# Refining an antibody Fv against a Stenotrophomonas DUF192 protein

The starting design was an antibody Fv modelled against a DUF192 domain-containing protein from Stenotrophomonas. Every structure and change in binding described here was computed, not measured.

Target sequence: MQRLALYRQGHCLLADVGHARRWHQRARGLLLRAPLQPGQGLLIEPCASVHTCFMGYALDLVFLDRAQRVLGWRENLPPWRAAGLRGAHATLELPAGSLIGLGLQIGQALHWQPSPPAPSTDATDMETP

Starting design: VH: EVQLQQSGAELVRAGSSVKMSCKASGYTFTDHYMNWVKQRPGQGLEWIGYIDPEDGDTKYNEKFKGKTTLTVDKSSSTAYMQLRSLTSEDSAVYFCARDLGEGNTVAFDYWGQGTTLTVSS VL: DISMTQGTSSLSARLGDRVTISCRASQDIQKNVNWYQQKPDGTVSLLIYYANKLHSGVPSRFSGSGSGTDYSLTISTLEQEDIATYFCQQDFTLSDTFGGGTKLEIK

Modelled complex:
Amino acid sequence: MQRLALYRQGHCLLADVGHARRWHQRARGLLLRAPLQPGQGLLIEPCASVHTCFMGYALDLVFLDRAQRVLGWRENLPPWRAAGLRGAHATLELPAGSLIGLGLQIGQALHWQPSPPAPSTDATDMETP
Amino acid sequence: EVQLQQSGAELVRAGSSVKMSCKASGYTFTDHYMNWVKQRPGQGLEWIGYIDPEDGDTKYNEKFKGKTTLTVDKSSSTAYMQLRSLTSEDSAVYFCARDLGEGNTVAFDYWGQGTTLTVSS
Amino acid sequence: DISMTQGTSSLSARLGDRVTISCRASQDIQKNVNWYQQKPDGTVSLLIYYANKLHSGVPSRFSGSGSGTDYSLTISTLEQEDIATYFCQQDFTLSDTFGGGTKLEIK
Repeated sequence: MQRLALYRQGHCLLADVGHARRWHQRARGLLLRAPLQPGQGLLIEPCASVHTCFMGYALDLVFLDRAQRVLGWRENLPPWRAAGLRGAHATLELPAGSLIGLGLQIGQALHWQPSPPAPSTDATDMETP
Repeated sequence: EVQLQQSGAELVRAGSSVKMSCKASGYTFTDHYMNWVKQRPGQGLEWIGYIDPEDGDTKYNEKFKGKTTLTVDKSSSTAYMQLRSLTSEDSAVYFCARDLGEGNTVAFDYWGQGTTLTVSS
Repeated sequence: DISMTQGTSSLSARLGDRVTISCRASQDIQKNVNWYQQKPDGTVSLLIYYANKLHSGVPSRFSGSGSGTDYSLTISTLEQEDIATYFCQQDFTLSDTFGGGTKLEIK
């Protein structure tokens, strides 16, 4: 799974966002993975709707169009719920409370770059080139 | 002025198909999703689905999957809904409605006048 | 699926009365509720979106309120032209759901 970092005006807002593009990555979502930590997320593409069934924690959601512009969001979606926004091409899942610090605005384009390699040798990442 | 002009009343036989139209004017047709809503006599409103006029992408209420096909013709700014395998349960007024598409919500800000469908025996 | 419940199917009030129409969602929908008016001739129009935002051209006697699962539409001073059926709708999920409607009549 490719890792992305979110930037705004040269500042990194999210350092470690998984990019789920393959059908099995999108279907699984966050299930059976370590809970998201601050600065982490999961970008699911294509995706206009998500569910939190079988999860033990709440999420913040950001809905993006094909140009990666913010269409809208949902805050603190608890386990065993669903949410969606029509027109979305991608959904960004974040730890609950993340949106407060991001200051997102409707129509704002998100700029993604590949995550810089960390100096650590963490083997939990299953990214393929 | 935004207007959604729907095709006229239809009387059709059970088992057949019908295709109704919704012609949009007064705005850029491809900037707003088009929704379809069913209302049986004396009943509430039931969302059928939407279509993105830009690329033809659709979403259907599960109840209407297999029953309904939504399409658009961008050159005429017209949305279409086809209903197949008609039964008496399909007798209703059908509305088209565009979405507002503003931020966290997608309210239906303009509605067509409705097309009455009557399915006979 | 999210269900939307309008507990009163029919309501009678006098001209000039303050009228409140209620809507309850089966889960927290975070103000993702819209209100529509259907006139007796069948014409449908948007009144309120996102719980409390007034749609362009809608008279200021209409207002919306609520949070979580409980929402309401208020008409501050009922007028003759407000004879209609009122529907709430959730758009928190991709599968929109309407309430059953509240028919408003003048005594």

Residues are numbered sequentially along each chain, without an antibody numbering scheme.

The Fv sat around two target arginines. Arg86, in a loop, formed a salt bridge with light-chain Asp96 and a hydrogen bond with heavy-chain Asn35, while heavy-chain Tyr50 and Val106 and light-chain Leu94 packed around it. Arg74, in a strand, hydrogen-bonded to the backbone of light-chain Asp91 and Phe92. Heavy-chain Asn104 lay against the same strand.

## Step 1: Light-chain position 30

The first mutation put tyrosine in place of light-chain Gln30, a CDR-L1 residue hydrogen-bonded to the backbone of target Glu75. It was predicted to be severely damaging and was dropped. No reliable pose emerged; perhaps the rigid ring could not reproduce the bond made by the flexible amide.

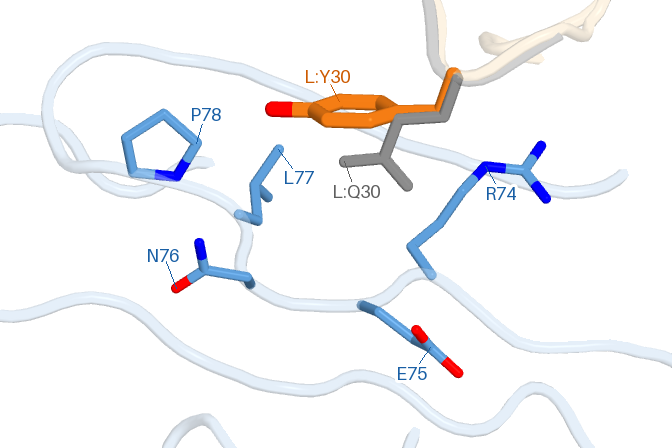
Light-chain Tyr30 (orange) in place of glutamine (gray), laid onto the earlier pose near target Arg74 to Pro78 (blue). In every panel, a dashed line is a polar contact in that particular model; some don't hold up in repeat predictions, and the text doesn't count them.

## Step 2: Heavy-chain position 50

Phenylalanine was tried in place of heavy-chain Tyr50, which rested against target Arg86 from CDR-H2. The change was predicted to be tolerated but brought no gain, so tyrosine stayed. The ring still met Arg86, suggesting that the hydroxyl mattered little, although heavy-chain Asn104 stopped packing against target Trp73.

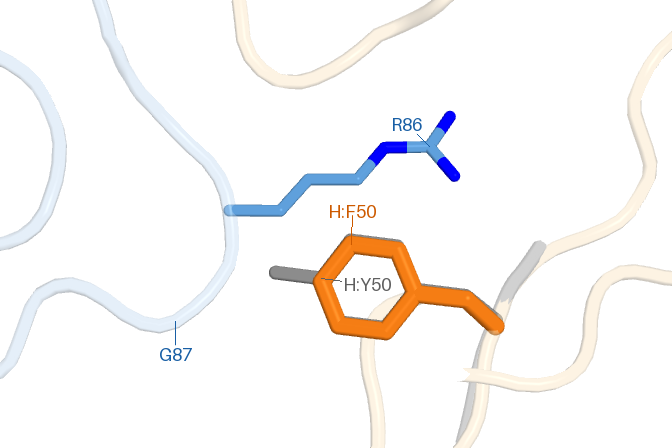
Phenylalanine in place of heavy-chain Tyr50, beside target Arg86 and Gly87.

## Step 3: Heavy-chain position 104

In CDR-H3, tyrosine went in place of heavy-chain Asn104, which lay against target Gly72 and Trp73, hydrogen-bonded to the Trp73 backbone, and bonded to Arg74 through its own backbone. This was computed to be strongly unfavorable and was discarded. The pose became uncertain, possibly because a small amide can pair with an exposed strand backbone where a large ring cannot.

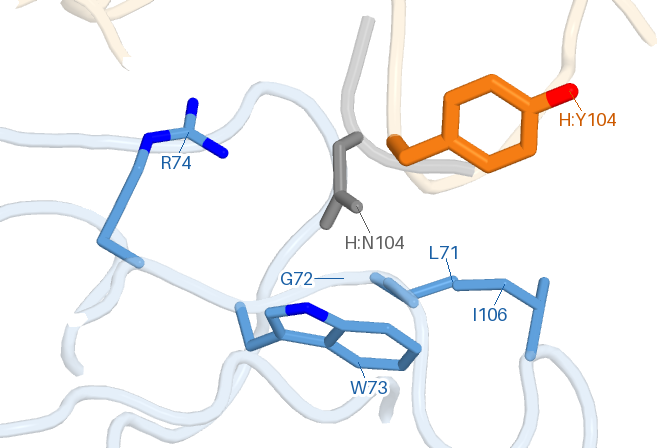
Tyrosine in place of heavy-chain Asn104, with target Leu71 to Arg74 and Ile106.

## Step 4: Heavy-chain 55 and light-chain 94

This step put tyrosine in place of heavy-chain Asp55, which grazed target Arg66, and isoleucine in place of light-chain Leu94, which covered target Ala48, Ser49 and Gly84 to Arg86. The pair was computed to be roughly neutral and was not kept. Tyr55 found no lasting partner, and Ile94 lost Ser49. New contacts may have compensated: light-chain Gln27 bonded to the backbone of target Ala82, and light-chain Thr93 met Ala82 and Ala83.

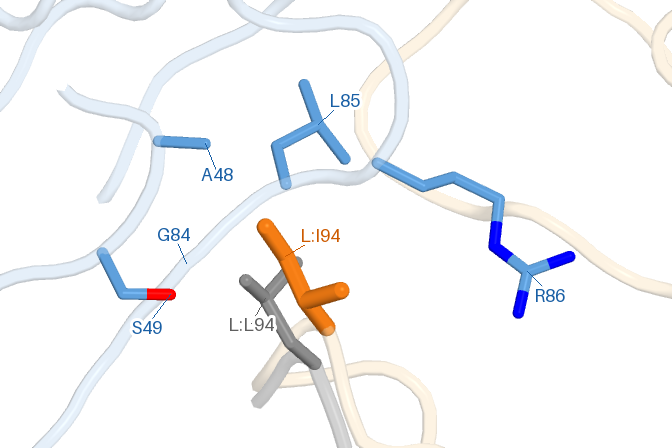
Isoleucine in place of light-chain Leu94, among target Ala48, Ser49 and Gly84 to Arg86.

## Step 5: Heavy-chain 103 and 108

The heavy chain received methionine in place of Gly103, which skimmed target Leu71, Gly72, Leu85 and Ile106, and glutamine in place of Phe108, which brushed target Arg86. Predicted to be highly damaging, the pair was rejected. It gave no dependable pose, and either mutation might have disturbed the shape of CDR-H3.

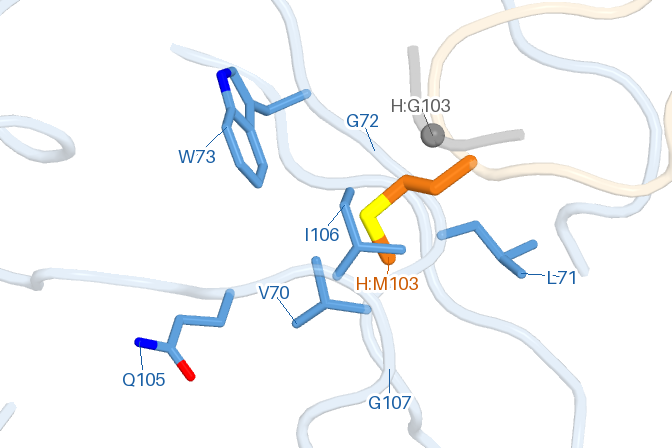
Methionine in place of heavy-chain Gly103, laid onto the earlier pose near target Leu71, Gly72 and Ile106.

## Step 6: Heavy-chain 35 and 103, light-chain 96

Two polar partners of target Arg86 changed, with tyrosine in place of heavy-chain Asn35 and leucine in place of light-chain Asp96, alongside phenylalanine in place of the lightly engaged heavy-chain Gly103. The combination was computed to be very unfavorable and was set aside. The Fv could not be placed confidently. Removing the arginine's hydrogen-bond and charge partners was a plausible cause, though no mutation was isolated.

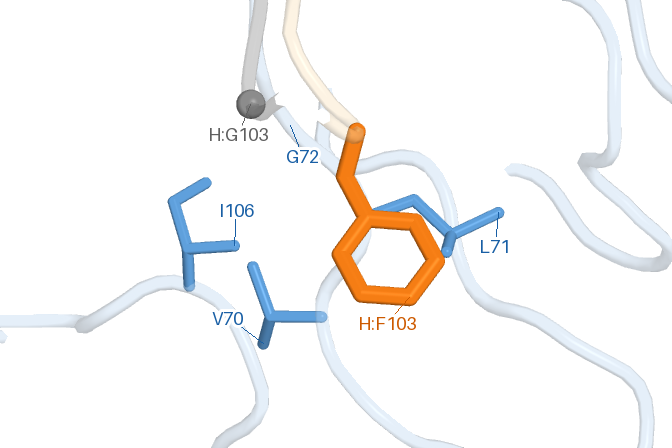
Phenylalanine in place of heavy-chain Gly103, laid onto the earlier pose near target Val70 to Gly72 and Ile106.

## Step 7: Light-chain position 92

Tryptophan was tested in place of light-chain Phe92. This CDR-L3 residue packed against target Arg74, Leu77 and Ala83, and its backbone bonded to Arg74 and Gly84. The mutation was computed to be unfavorable, so phenylalanine remained. Trp92 kept those contacts and added a bond to the backbone of target Ala82, which light-chain Gln27 and Thr93 also engaged, while light-chain Leu94 lost target Gly84. The contacts did not readily explain the decline.

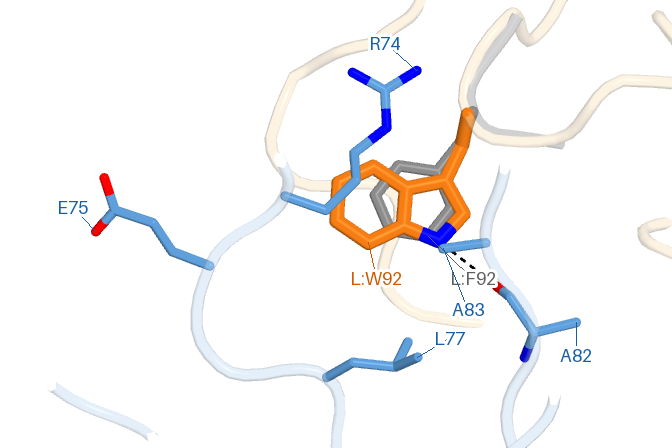
Tryptophan in place of light-chain Phe92, with target Arg74, Leu77, Ala82 and Ala83.

## Step 8: Heavy-chain position 99

Glycine went in place of heavy-chain Asp99, then in only marginal contact with target Arg86. This was predicted to be damaging and was not retained. No clear pose resulted; removing the side chain may have loosened the base of CDR-H3.

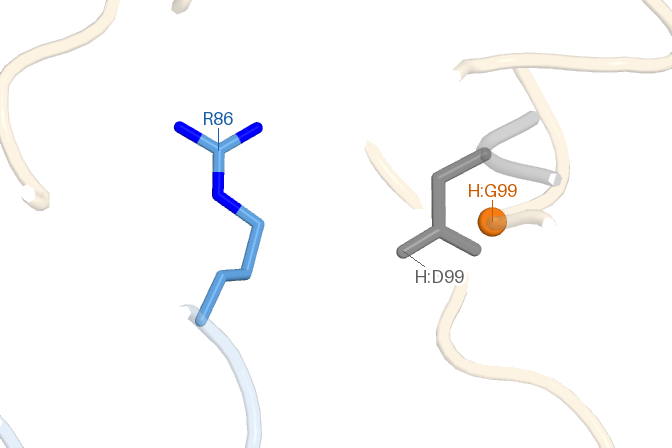
Glycine in place of heavy-chain Asp99, near target Arg86.

## Step 9: Heavy-chain 35 and 108

The heavy chain took glycine in place of Asn35, which hydrogen-bonded to target Arg86, and arginine in place of Phe108, which just reached it. The result was computed to be strongly unfavorable, and the running best stood. The pose was unresolved, but removing a polar partner and adding positive charge near Arg86 could each have contributed.

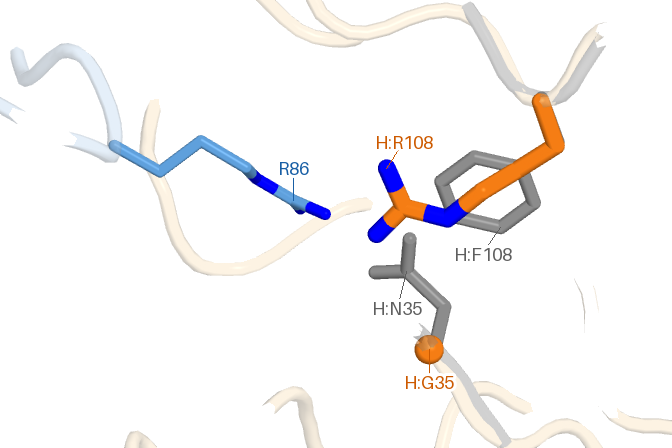
Heavy-chain Gly35 and Arg108 in place of asparagine and phenylalanine, laid onto the earlier pose beside target Arg86.

## Step 10: Heavy-chain 50 and 55, light-chain 92

This step combined phenylalanine in place of heavy-chain Tyr50 (against target Arg86), serine in place of heavy-chain Asp55 (near target Arg66) and isoleucine in place of light-chain Phe92 (against target Arg74, Leu77 and Ala83). It was predicted to be severely damaging and was dropped. No trustworthy pose remained. Since Phe50 alone had been tolerated, suspicion fell on the others, particularly the exchange of a flat ring for branched isoleucine.

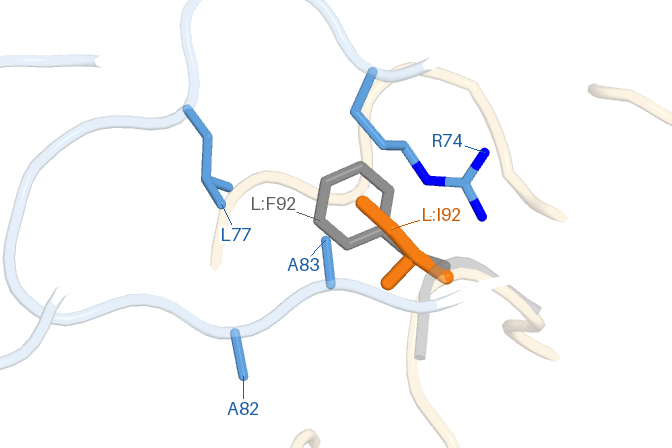
Isoleucine in place of light-chain Phe92, laid onto the earlier pose near target Arg74, Leu77, Ala82 and Ala83.

## Step 11: Light-chain position 27

Tryptophan was tried in place of light-chain Gln27, which leaned on target Arg81 from CDR-L1. The mutation was predicted to be advantageous, and the variant became the running best. Trp27 covered both Arg81 and Ala82, so its broad ring probably offered more packing surface. Light-chain Gln30 also gained packing against target Glu75, while heavy-chain Asn104 lost its packing against Trp73.

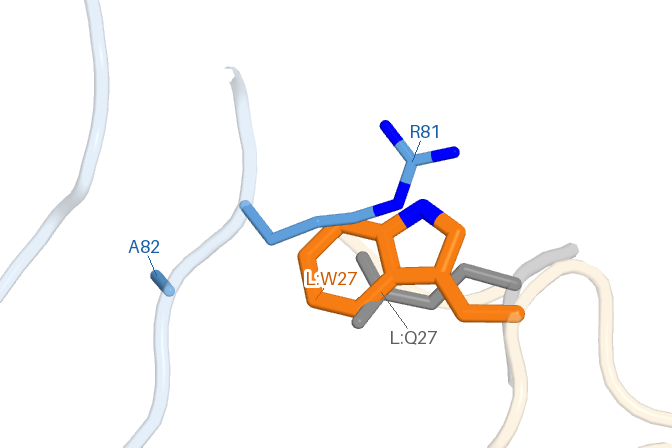
Tryptophan in place of light-chain Gln27, beside target Arg81 and Ala82.

## Step 12: Heavy-chain 104 and light-chain 93

Isoleucine went in place of heavy-chain Asn104, still against target Gly72 and bonded to the Trp73 backbone, and serine in place of light-chain Thr93, which skirted target Ala82 to Gly84. Computed to be very unfavorable, the pair was discarded. The pose was doubtful. Isoleucine's side chain cannot hydrogen-bond, an explanation consistent with step 3, although serine may have contributed.

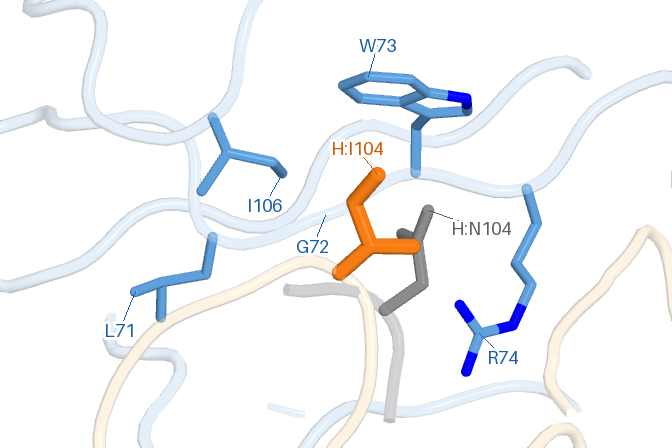
Isoleucine in place of heavy-chain Asn104, with target Leu71 to Arg74 and Ile106.

## Step 13: Heavy-chain 101 and 106

The heavy chain received tyrosine in place of Gly101, which had no stable target contact, and serine in place of Val106, which packed against target Arg86. The pair was computed to be favorable and was carried forward. Ser106 kept the packing and added a hydrogen bond to Arg86, whereas Tyr101 found no steady partner. Heavy-chain Asp55 gained a salt bridge with target Arg66, and heavy-chain Asn104 a backbone-to-backbone bond with target Leu71. A small hydroxyl plausibly suited the arginine, but Tyr101 might also have reshaped the loop.

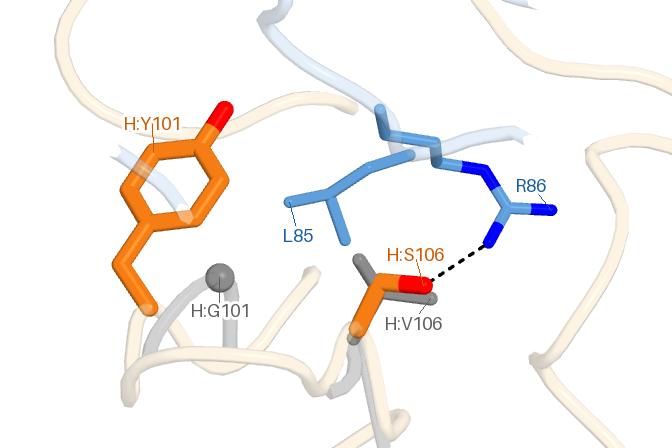
Heavy-chain Ser106 and Tyr101 in place of valine and glycine, with target Leu85 and Arg86.

## Step 14: Heavy-chain 104 and 108, light-chain 27

Next came valine in place of heavy-chain Asn104 (along target Leu71 to Trp73), glutamate in place of heavy-chain Phe108 (grazing target Arg86) and tyrosine in place of light-chain Trp27 (on target Arg81 and Ala82). The set was predicted to be highly damaging and was rejected. Val104 lost both bonds to the strand and met only target Ile106, Glu108 remained marginal, and Tyr27 kept only Arg81. Heavy-chain Ser106 also lost its bond to Arg86. Separation from the strand was a likely contributor.

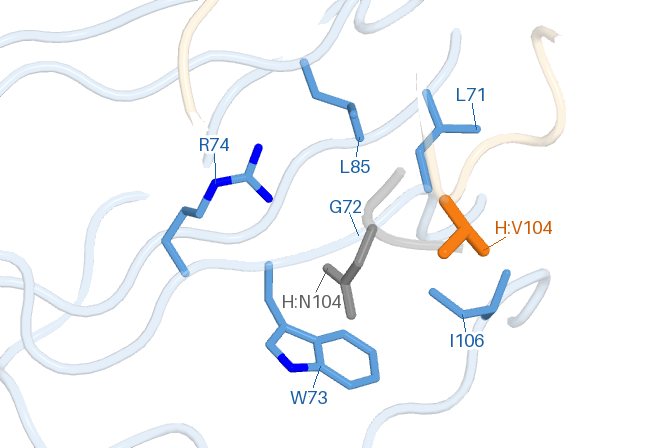
Valine in place of heavy-chain Asn104, with target Leu71 to Arg74, Leu85 and Ile106.

## Step 15: Heavy-chain 57 and 99, light-chain 50

Threonine went in place of heavy-chain Asp99, by now salt-bridged to target Arg86. With it came asparagine in place of heavy-chain Asp57 and leucine in place of light-chain Tyr50, positions without steady target contact. Together they were predicted to be advantageous and entered the running best. Thr99 packed against Arg86, heavy-chain Ser106 moved its hydrogen bond to that arginine's backbone, and the other two remained unengaged. Read with step 8, this suggested that position 99 needed a side chain more than a charge, though no single mutation could be credited.

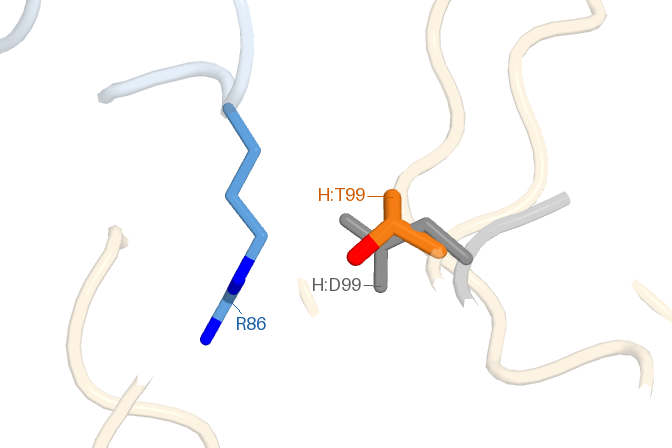
Threonine in place of heavy-chain Asp99, beside target Arg86.

## Step 16: Light-chain 32 and 91

The light chain took arginine in place of Asn32, which brushed target Arg74, and glutamate in place of Asp91, whose backbone bonded to it. This was computed to be strongly unfavorable and was not kept. Arg32 pressed a like charge against Arg74, and Glu91 lost the bond. Heavy-chain Asn104 lost its strand bonds, and heavy-chain Thr99 its packing against target Arg86, suggesting that a local disturbance, perhaps repulsion, had spread across the interface.

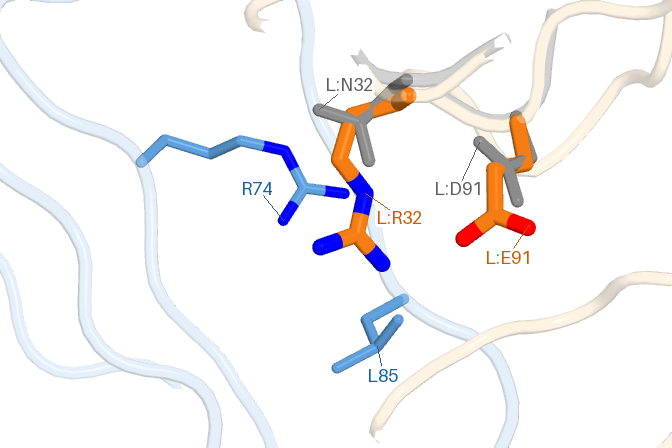
Light-chain Arg32 and Glu91 in place of asparagine and aspartate, with target Arg74 and Leu85.

## Step 17: Heavy-chain 103, light-chain 30 and 94

This step put phenylalanine in place of heavy-chain Gly103 (near target Leu71 and Ile106), histidine in place of light-chain Gln30 (bonded to target Glu75) and threonine in place of light-chain Leu94 (across target Ala48, Ser49 and Gly84 to Arg86). It was predicted to be severely damaging and was dropped. Phe103 packed against target Leu71 to Trp73 and Ile106, and heavy-chain Asn104 gained a bond to Arg74. However, His30 lost the Glu75 bond, and Thr94 packed against only Gly84 and Leu85. These losses may have outweighed the gains, or position 103 may have needed glycine.

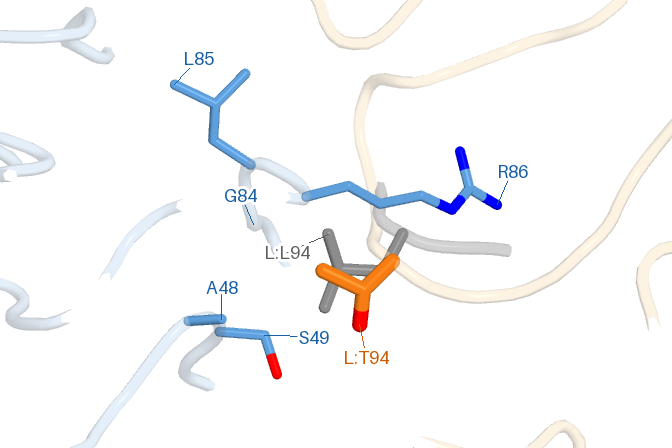
Threonine in place of light-chain Leu94, among target Ala48, Ser49 and Gly84 to Arg86.

## The resulting design

The best design overall came from step 15. It carried heavy-chain Asn57, Thr99, Tyr101 and Ser106 with light-chain Trp27 and Leu50. Its predicted binding was far more favorable than the starting design's, and its interface was modelled with moderate confidence.

Final design: VH: EVQLQQSGAELVRAGSSVKMSCKASGYTFTDHYMNWVKQRPGQGLEWIGYIDPEDGNTKYNEKFKGKTTLTVDKSSSTAYMQLRSLTSEDSAVYFCARTLYEGNTSAFDYWGQGTTLTVSS VL: DISMTQGTSSLSARLGDRVTISCRASWDIQKNVNWYQQKPDGTVSLLIYLANKLHSGVPSRFSGSGSGTDYSLTISTLEQEDIATYFCQQDFTLSDTFGGGTKLEIK

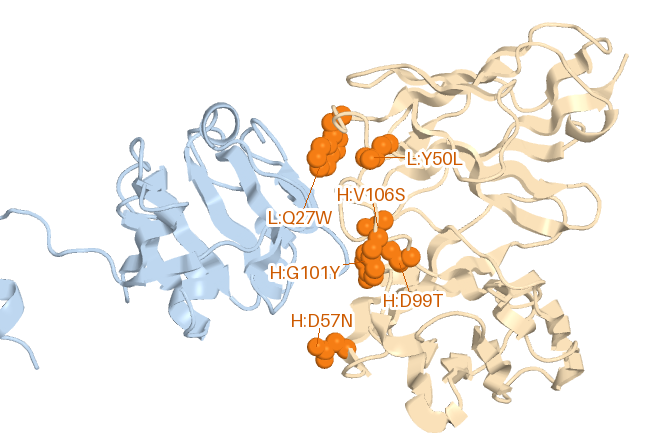
The final complex, with the target pale blue, the Fv pale orange and the mutated side chains as orange spheres.

## What this target wants from a binder

The predictions favored surrounding target Arg86 with an acid at light-chain 96, an amide at heavy-chain 35, an aromatic ring at heavy-chain 50 and small hydroxyl-bearing residues at heavy-chain 99 and 106. Along target Leu71 to Arg74, they favored backbone hydrogen bonding by asparagine at heavy-chain 104. On the light chain they preferred tryptophan at 27, glutamine at 30, phenylalanine at 92 and leucine or isoleucine at 94.

Single mutations argued against tyrosine at light-chain 30 or heavy-chain 104, a larger ring at light-chain 92, and glycine at heavy-chain 99. Combined mutations warned, less conclusively, against positive charge near target Arg74 or Arg86, aliphatic residues at heavy-chain 104, and replacing heavy-chain Gly103 or Phe108.